# A minibinder for a Lentilactobacillus UspA domain

Our target was a UspA domain-containing protein from Lentilactobacillus: MFKNIAVTLDGSDNSKDALAQAVDIAKSSDAKLTLVSVVNETSYYYMGNTSTVGTSMIPTDFRSTQRKAAQDVLDNAKAYCDQHGIDVEVKVEEGIPKRVIVESYGKEKGYDLLVMGKSGVDALSRVIVGSTTAYVVRNSDTTVMVVG

We began with this 71-residue minibinder: MIYRFRLSRDENGEAELELLSAEPDIDGKREPVDIESEDGTIIIIIVAPPGSLTEEQLKELQEIMLETLNN

Modelled complex:
Amino acid sequence: MFKNIAVTLDGSDNSKDALAQAVDIAKSSDAKLTLVSVVNETSYYYMGNTSTVGTSMIPTDFRSTQRKAAQDVLDNAKAYCDQHGIDVEVKVEEGIPKRVIVESYGKEKGYDLLVMGKSGVDALSRVIVGSTTAYVVRNSDTTVMVVG
Amino acid sequence: MIYRFRLSRDENGEAELELLSAEPDIDGKREPVDIESEDGTIIIIIVAPPGSLTEEQLKELQEIMLETLNN
Repeated sequence: MFKNIAVTLDGSDNSKDALAQAVDIAKSSDAKLTLVSVVNETSYYYMGNTSTVGTSMIPTDFRSTQRKAAQDVLDNAKAYCDQHGIDVEVKVEEGIPKRVIVESYGKEKGYDLLVMGKSGVDALSRVIVGSTTAYVVRNSDTTVMVVG
Repeated sequence: MIYRFRLSRDENGEAELELLSAEPDIDGKREPVDIESEDGTIIIIIVAPPGSLTEEQLKELQEIMLETLNN
């Protein structure tokens, strides 16, 4: 039985499918479910080659717009959970998604299942696991379920 | 272990789950092999580091995958 489940959400169709699976697993297992959306800081500056000073130069309206988008995704997902009769925790994270997800939602943090969408479909109709999902699969210390 | 499933509907609209593969992690690199989806199917990949997934948990996941599609 699962005890503590996280699902990462970005508003994509794949993440909505992931949410549906996560909700049903959590209800069946009587598990805690956490809905997670990450505000991506890499769109501010290329963080791998620069100091952190760049984040203080980002306009306030850009940050508030991204935070609002993440909140809207979580509000819609929370409404889905309410309709299906499950109480959930809601988390908005800021940072580099792949690192935040691995570091905050793994086995060492008490999560025994992480559910993600398979995002990153290319124009050739090939189904490719997105770079965030691929990184999490490679680096997480818990079971990862990829839905696509 | 990496498990890959195809979740689909049969001719009668009933949920159907097919195990496509079950592979150990041979070299410690866990990149899911992409399987091209067909219309009306969902591909589900479960990546379980050693000791992270019990047989009972795997069975539970399979049952829920079917139930979710049937609802």

The site centered on the target's last strand, Val144 to Gly148, which paired with the binder's third strand. On one side, a binder loop covered target Val127, Val129 and Val137. On the other, the binder's helix lay against target Met1, Phe2 and the helix around Ile25.

Every structure and binding effect here was computed, and none was measured. A script chose the binder mutations, and each mutant was compared with the reference, our best design up to then.

## Phe30, Gln31, Ala57, Ile68

We started with phenylalanine in place of Arg30, glutamine in place of Glu31, alanine in place of Gln57 and isoleucine in place of Thr68. Predicted affinity decreased sharply, and no reliable pose emerged. Losing Glu31's salt bridge to target Arg138 or Thr68's hydrogen bond to target Asp24 may have contributed.

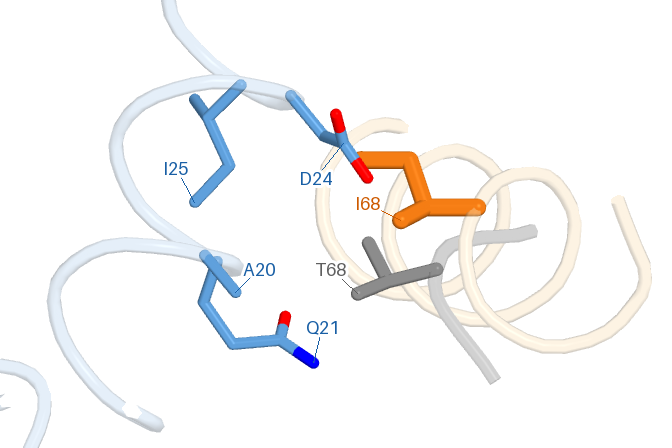
Isoleucine in place of Thr68, overlaid on the earlier pose near target Gln21 and Asp24, with the old side chain gray, the new orange and the target blue. The close-ups each come from a single predicted structure, whose polar contacts are dashed; the text follows the consensus of the predictions, so the two can differ.

## Val35, Pro39, Leu42, Asp49

With valine in place of Ile35, proline in place of Asp39, leucine in place of Ile42 and aspartate in place of Pro49, computed binding went up. On the strand, Leu42 still touched target Gly148 and also reached Asp17 and Val147, suggesting a better-fitting shape. Val35's backbone hydrogen-bonded to target Lys118, while Pro39 and Asp49 made little contact. This became the reference.

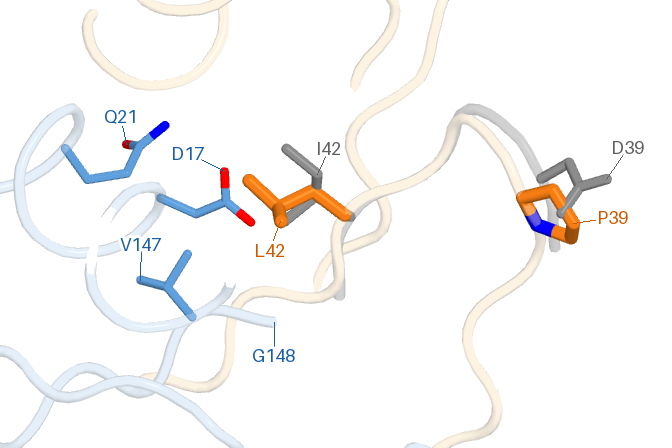
Leucine in place of Ile42 and proline in place of Asp39, with target Asp17 and Val147.

## Leu32, Tyr35, Thr45, Asp57

Next came leucine in place of Pro32, tyrosine in place of Val35, threonine in place of Ile45 and aspartate in place of Gln57. The modelled interface improved greatly. Leu32 settled against target Val129, Val137 and Val146. Tyr35 added packing against target Lys118, Val129 and Gly148, plus a backbone bond to Val127. Thr45 and Asp57 kept the old contacts, so covering those greasy valines plausibly drove the gain. We carried all four forward.

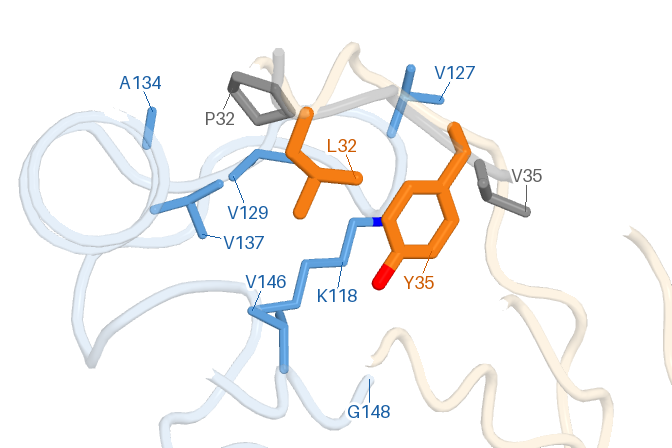
Tyrosine in place of Val35 and leucine in place of Pro32, with target Lys118, Val129 and Val146.

## Ala17, Asn27, Arg63

For alanine in place of Leu17, asparagine in place of Asp27 and arginine in place of Glu63, predicted affinity was higher. Only Arg63, on the helix, gained a steady contact, hydrogen-bonding to target Ser28, as binder Glu60 now did too. That may explain the gain, though no mutation was isolated. This mutant became the reference.

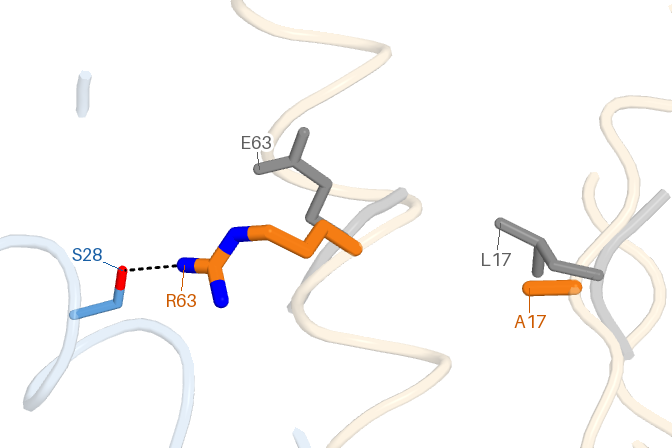
Arginine in place of Glu63 and alanine in place of Leu17, with target Ser28.

## Val32, Phe35, Asn49

Valine in place of Leu32, phenylalanine in place of Tyr35 and asparagine in place of Asp49 had a negative predicted effect. The shorter Val32 missed target Val146, and Phe35, lacking the hydroxyl, missed Gly148. Neutral Asn49 traded the reference's salt bridge with target Lys107 for a hydrogen bond to Asp141's backbone.

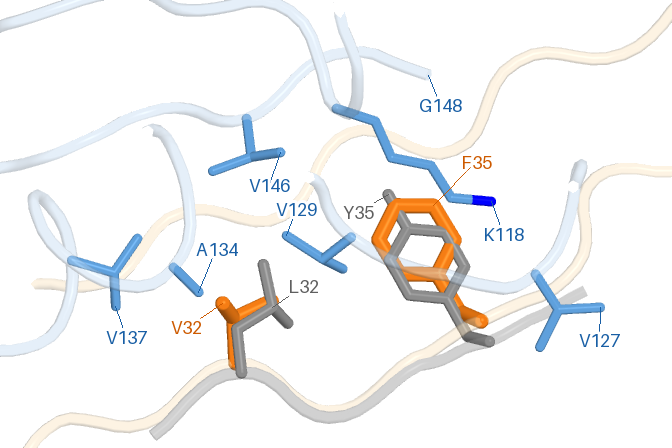
Phenylalanine in place of Tyr35 and valine in place of Leu32, with target Val146 and Gly148.

## Pro37, Leu44, Asp52, Phe61

With proline in place of Ser37, leucine in place of Ile44, aspartate in place of Ser52 and phenylalanine in place of Leu61, computed binding went far down. Proline, having neither amide hydrogen nor hydroxyl, lost serine's bonds to target Arg126 and Gly148. Leu44 lost target Val147, and Phe61 exchanged Phe2 for Met145. Asp52's new salt bridge to target Lys107 did not compensate.

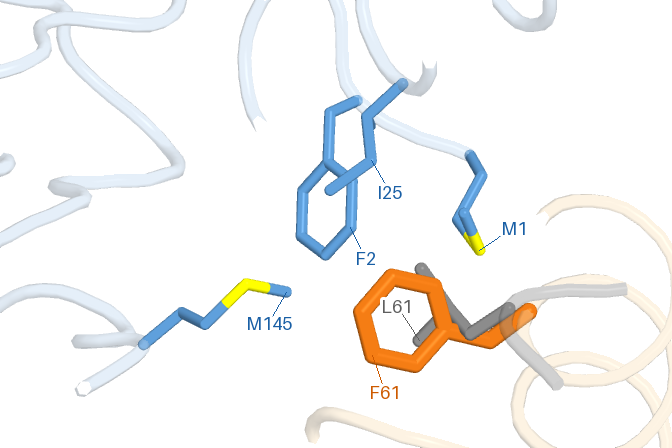
Phenylalanine in place of Leu61, with target Phe2, Ile25 and Met145.

## Trp32, Tyr34, Leu35

We then had tryptophan in place of Leu32, tyrosine in place of Asp34 and leucine in place of Tyr35. Predicted affinity was lower. Trp32 lost target Val137, and Leu35 made no lasting contact. Tyr34 picked up target Lys118 but dropped Ile128, so a neighboring ring apparently could not substitute for Tyr35.

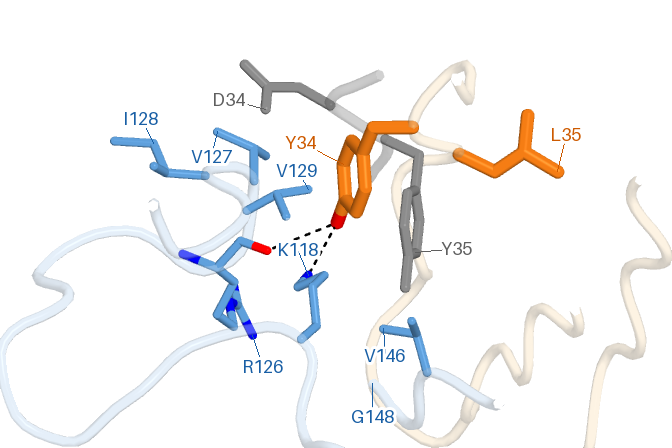
Tyrosine in place of Asp34 and leucine in place of Tyr35, with target Lys118 and Val129.

## Phe35, Leu48, Val49

Given phenylalanine in place of Tyr35, leucine in place of Ala48 and valine in place of Asp49, the modelled interface deteriorated badly. Phe35 again missed target Gly148, and the bulkier Leu48 only grazed Thr143, where alanine had nestled. Val49 reached target Thr142 and Thr143 but gave up the salt bridge.

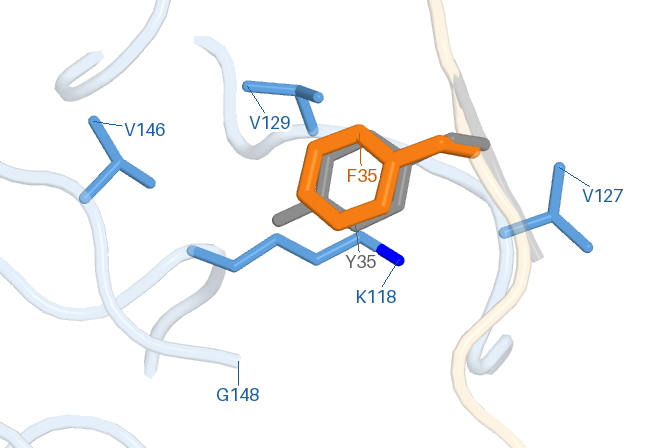
Phenylalanine in place of Tyr35, with target Lys118 and Gly148.

## Gln30, Lys32, His34, Phe36

In the loop, glutamine in place of Arg30, lysine in place of Leu32, histidine in place of Asp34 and phenylalanine in place of Glu36 decreased predicted affinity steeply. Lys32 left the target's valines, probably because a charge suited them poorly. Gln30 lost arginine's hydrogen bonds to the target backbone at Ser140 and Thr142. His34 kept only target Val127, which Phe36 abandoned.

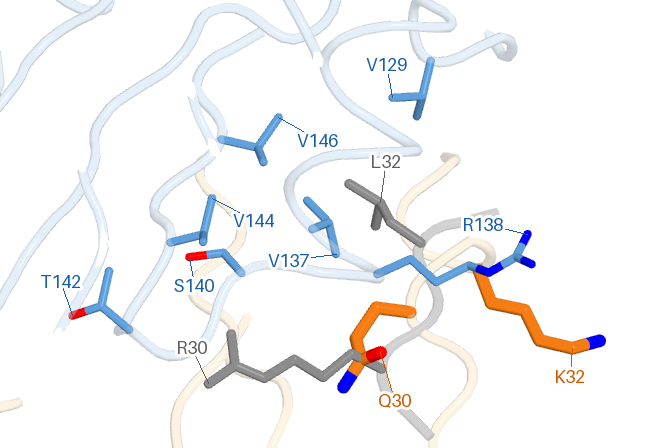
Glutamine in place of Arg30 and lysine in place of Leu32, with target Val137, Ser140 and Thr142.

## Met30, Ser43, Val61, Phe64

For methionine in place of Arg30, serine in place of Ile43, valine in place of Leu61 and phenylalanine in place of Ile64, the predicted effect was strongly negative. No dependable pose remained to explain it. Leu61 and Ile64 had both rested on target Ile25, and resizing them may have spoiled that fit.

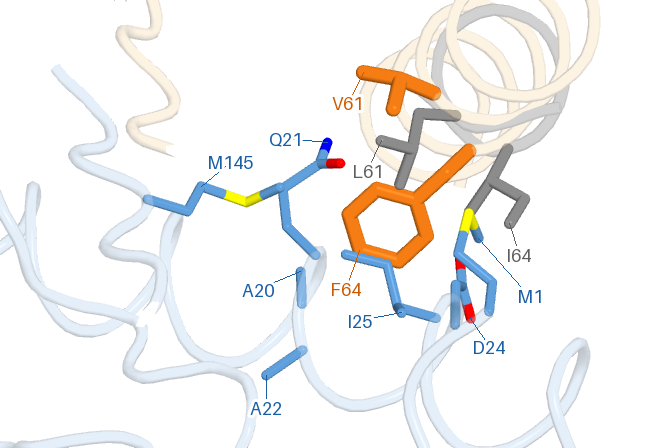
Phenylalanine in place of Ile64 and valine in place of Leu61, overlaid on the earlier pose near target Ile25.

## Phe34, Gln35, Arg42, Met45

With phenylalanine in place of Asp34, glutamine in place of Tyr35, arginine in place of Leu42 and methionine in place of Thr45, computed binding went down. Arg42 formed a salt bridge with target Asp17 but lost Val147, and Met45 added packing on target Val146. Loop losses seemingly outweighed these gains: Gln35 disengaged, and Phe34 lost target Val127 and Ile128.

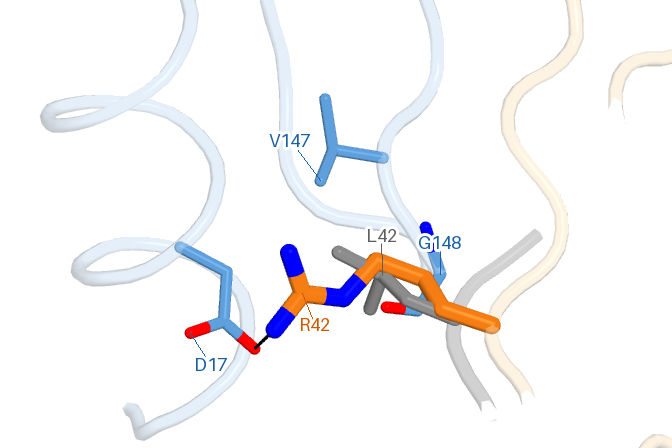
Arginine in place of Leu42, with target Asp17 and Val147.

## Arg14, Arg35, Glu49, Arg60

Arginine in place of Glu14, Tyr35 and Glu60, together with glutamate in place of Asp49, gave lower predicted affinity. Arg35 kept only its backbone bond to target Lys118. Glu49 lost the bridge to target Lys107 despite keeping its charge, hinting that length mattered. Arg60 bonded to target Ser28 as Arg63 let go, and Arg14 stayed uninvolved.

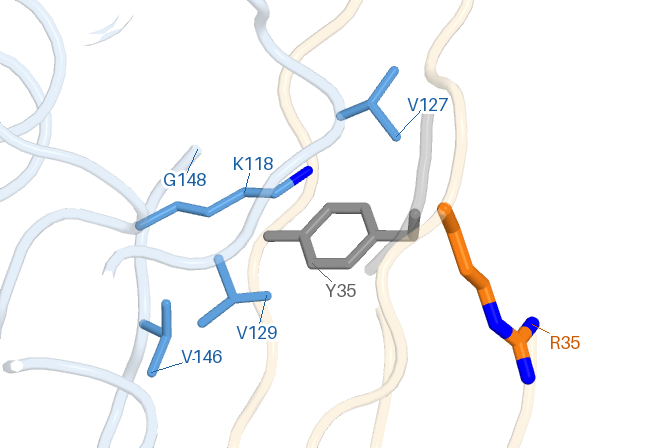
Arginine in place of Tyr35, with target Lys118 and Val129.

## Ile35, Ile42, Pro46

Then came isoleucine in place of both Tyr35 and Leu42, with proline in place of Ile46. Predicted affinity decreased drastically, leaving no trustworthy pose. Both isoleucines had been present in the starting design, which pointed suspicion at proline: it could have distorted the pairing strand where Ile46 had touched target Met145.

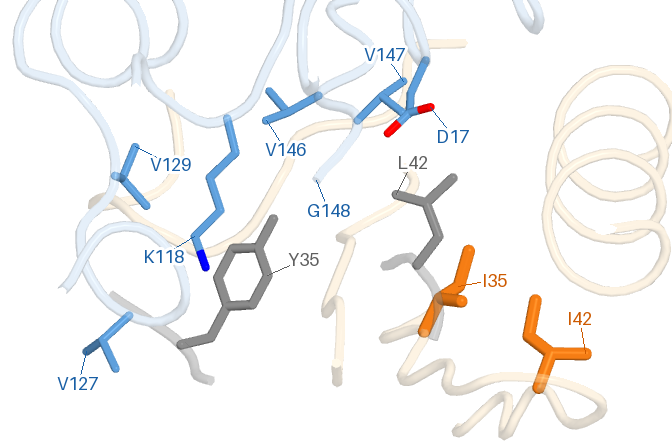
Isoleucine in place of Tyr35 and Leu42, overlaid on the earlier pose near target Lys118 and Val147.

## Tyr30, Val45, Trp65

With tyrosine in place of Arg30, valine in place of Thr45 and tryptophan in place of Met65, the modelled interface deteriorated severely. Tyr30 kept target Val137 but lost arginine's hydrogen bonds, while Val45 preserved the strand pairing. Trp65 bonded to target Gln21, yet its bulk may have nudged the helix, since Ile64 lost target Ile25.

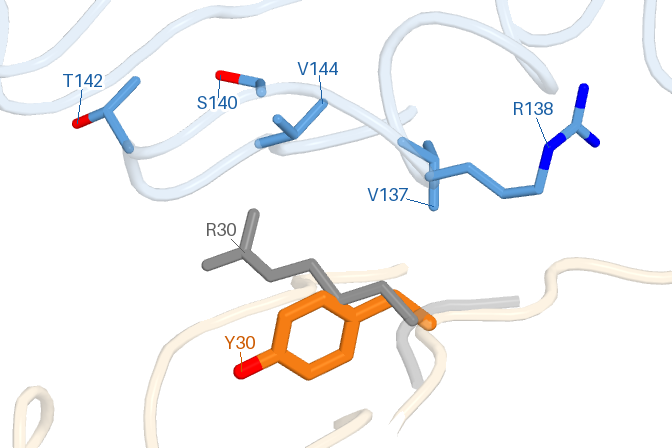
Tyrosine in place of Arg30, with target Val137, Ser140 and Thr142.

## Thr30, Asn36, Met47, Leu64

Threonine in place of Arg30, asparagine in place of Glu36, methionine in place of Val47 and leucine in place of Ile64 sent computed binding down. The short Thr30 scarcely reached the target, and Leu64 lost target Asp24. Asn36 and Met47 kept their predecessors' contacts.

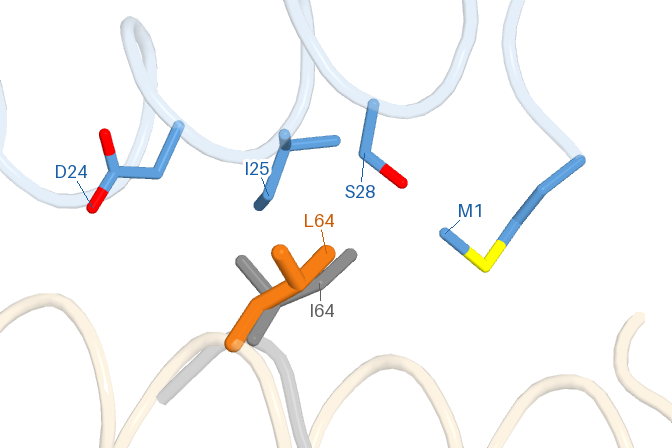
Leucine in place of Ile64, with target Asp24, Ile25 and Ser28.

## Lys30, Gly37, Ala44

For lysine in place of Arg30, glycine in place of Ser37 and alanine in place of Ile44, the predicted effect was negative. Lys30 lost the bonds to target Ser140 and Thr142, suggesting that arginine's forked tip mattered beyond its charge. Gly37 disengaged, and little Ala44 gave up the packing on target Gln21, Met145 and Val147.

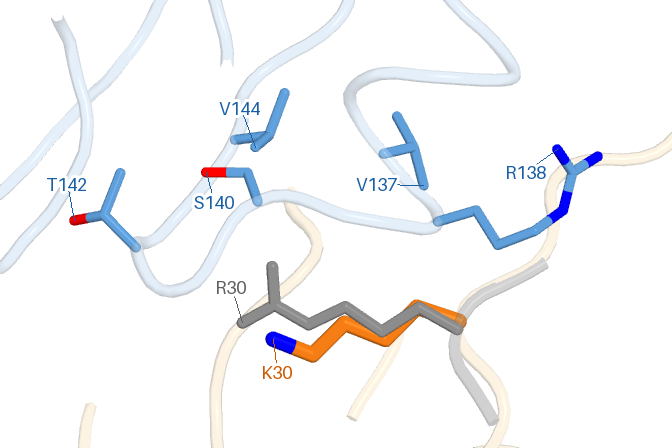
Lysine in place of Arg30, with target Ser140 and Thr142.

## Val32, His35, Arg46

With valine in place of Leu32, histidine in place of Tyr35 and arginine in place of Ile46, predicted affinity was much lower. The pose shifted: Arg46 left target Met145 and bonded to the backbone of Val137, Ser140 and Val144, suggesting a slipped strand. Val32 and His35 merely brushed the target.

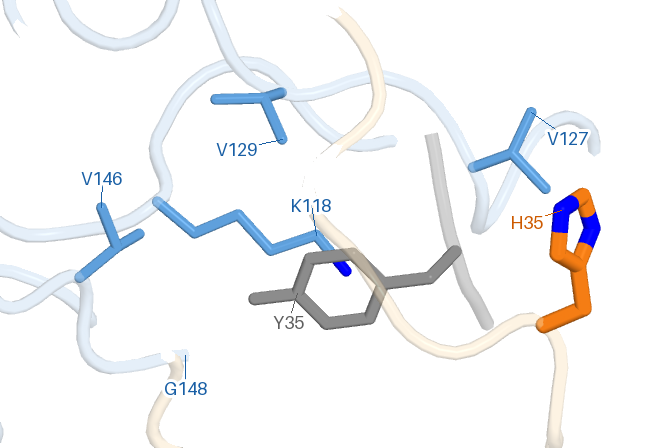
Histidine in place of Tyr35, with target Lys118 and Val127.

## What this target wanted

The best design was the fourth mutant, with a confidently modelled interface and far higher predicted affinity than the start: MIYRFRLSRDENGEAEAELLSAEPDINGKRELVDYESEPGTLIITIVADPGSLTEEDLKELQRIMLETLNN

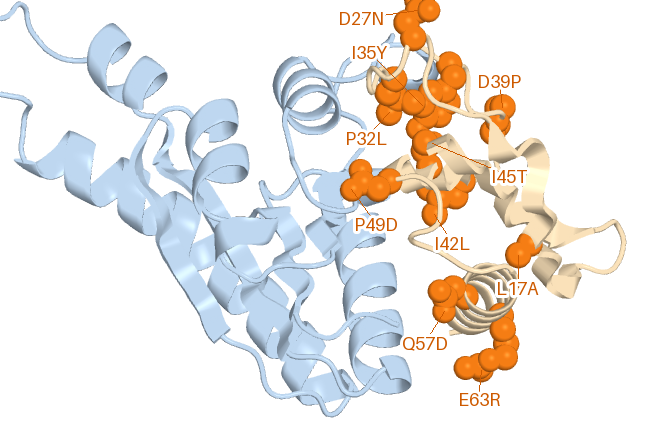
The final complex, with the target pale blue, the binder pale orange and side chains changed from the start as orange spheres.

The predictions favored a binder strand paired with target Val144 to Gly148, with branched hydrophobic side chains at 42, 44 and 46 and a small one at 48. In the binder's loop, they favored leucine at 32 over the target's valines, tyrosine at 35 reaching from Lys118 to Gly148, and Arg30, Asp34 and Ser37 bonding to the target's backbone. Binder Asp49 met target Lys107. Along the binder's helix, Leu61 and Ile64 covered target Ile25, while polar Arg63 and Thr68 bonded to target Ser28 and Asp24.

Since mutations always came in groups, these preferences remained inferences. The predictions argued against replacing Arg30 or Tyr35, putting a charge at 32 or 46, placing proline at 37 or 46, and crowding the helix face with aromatic rings.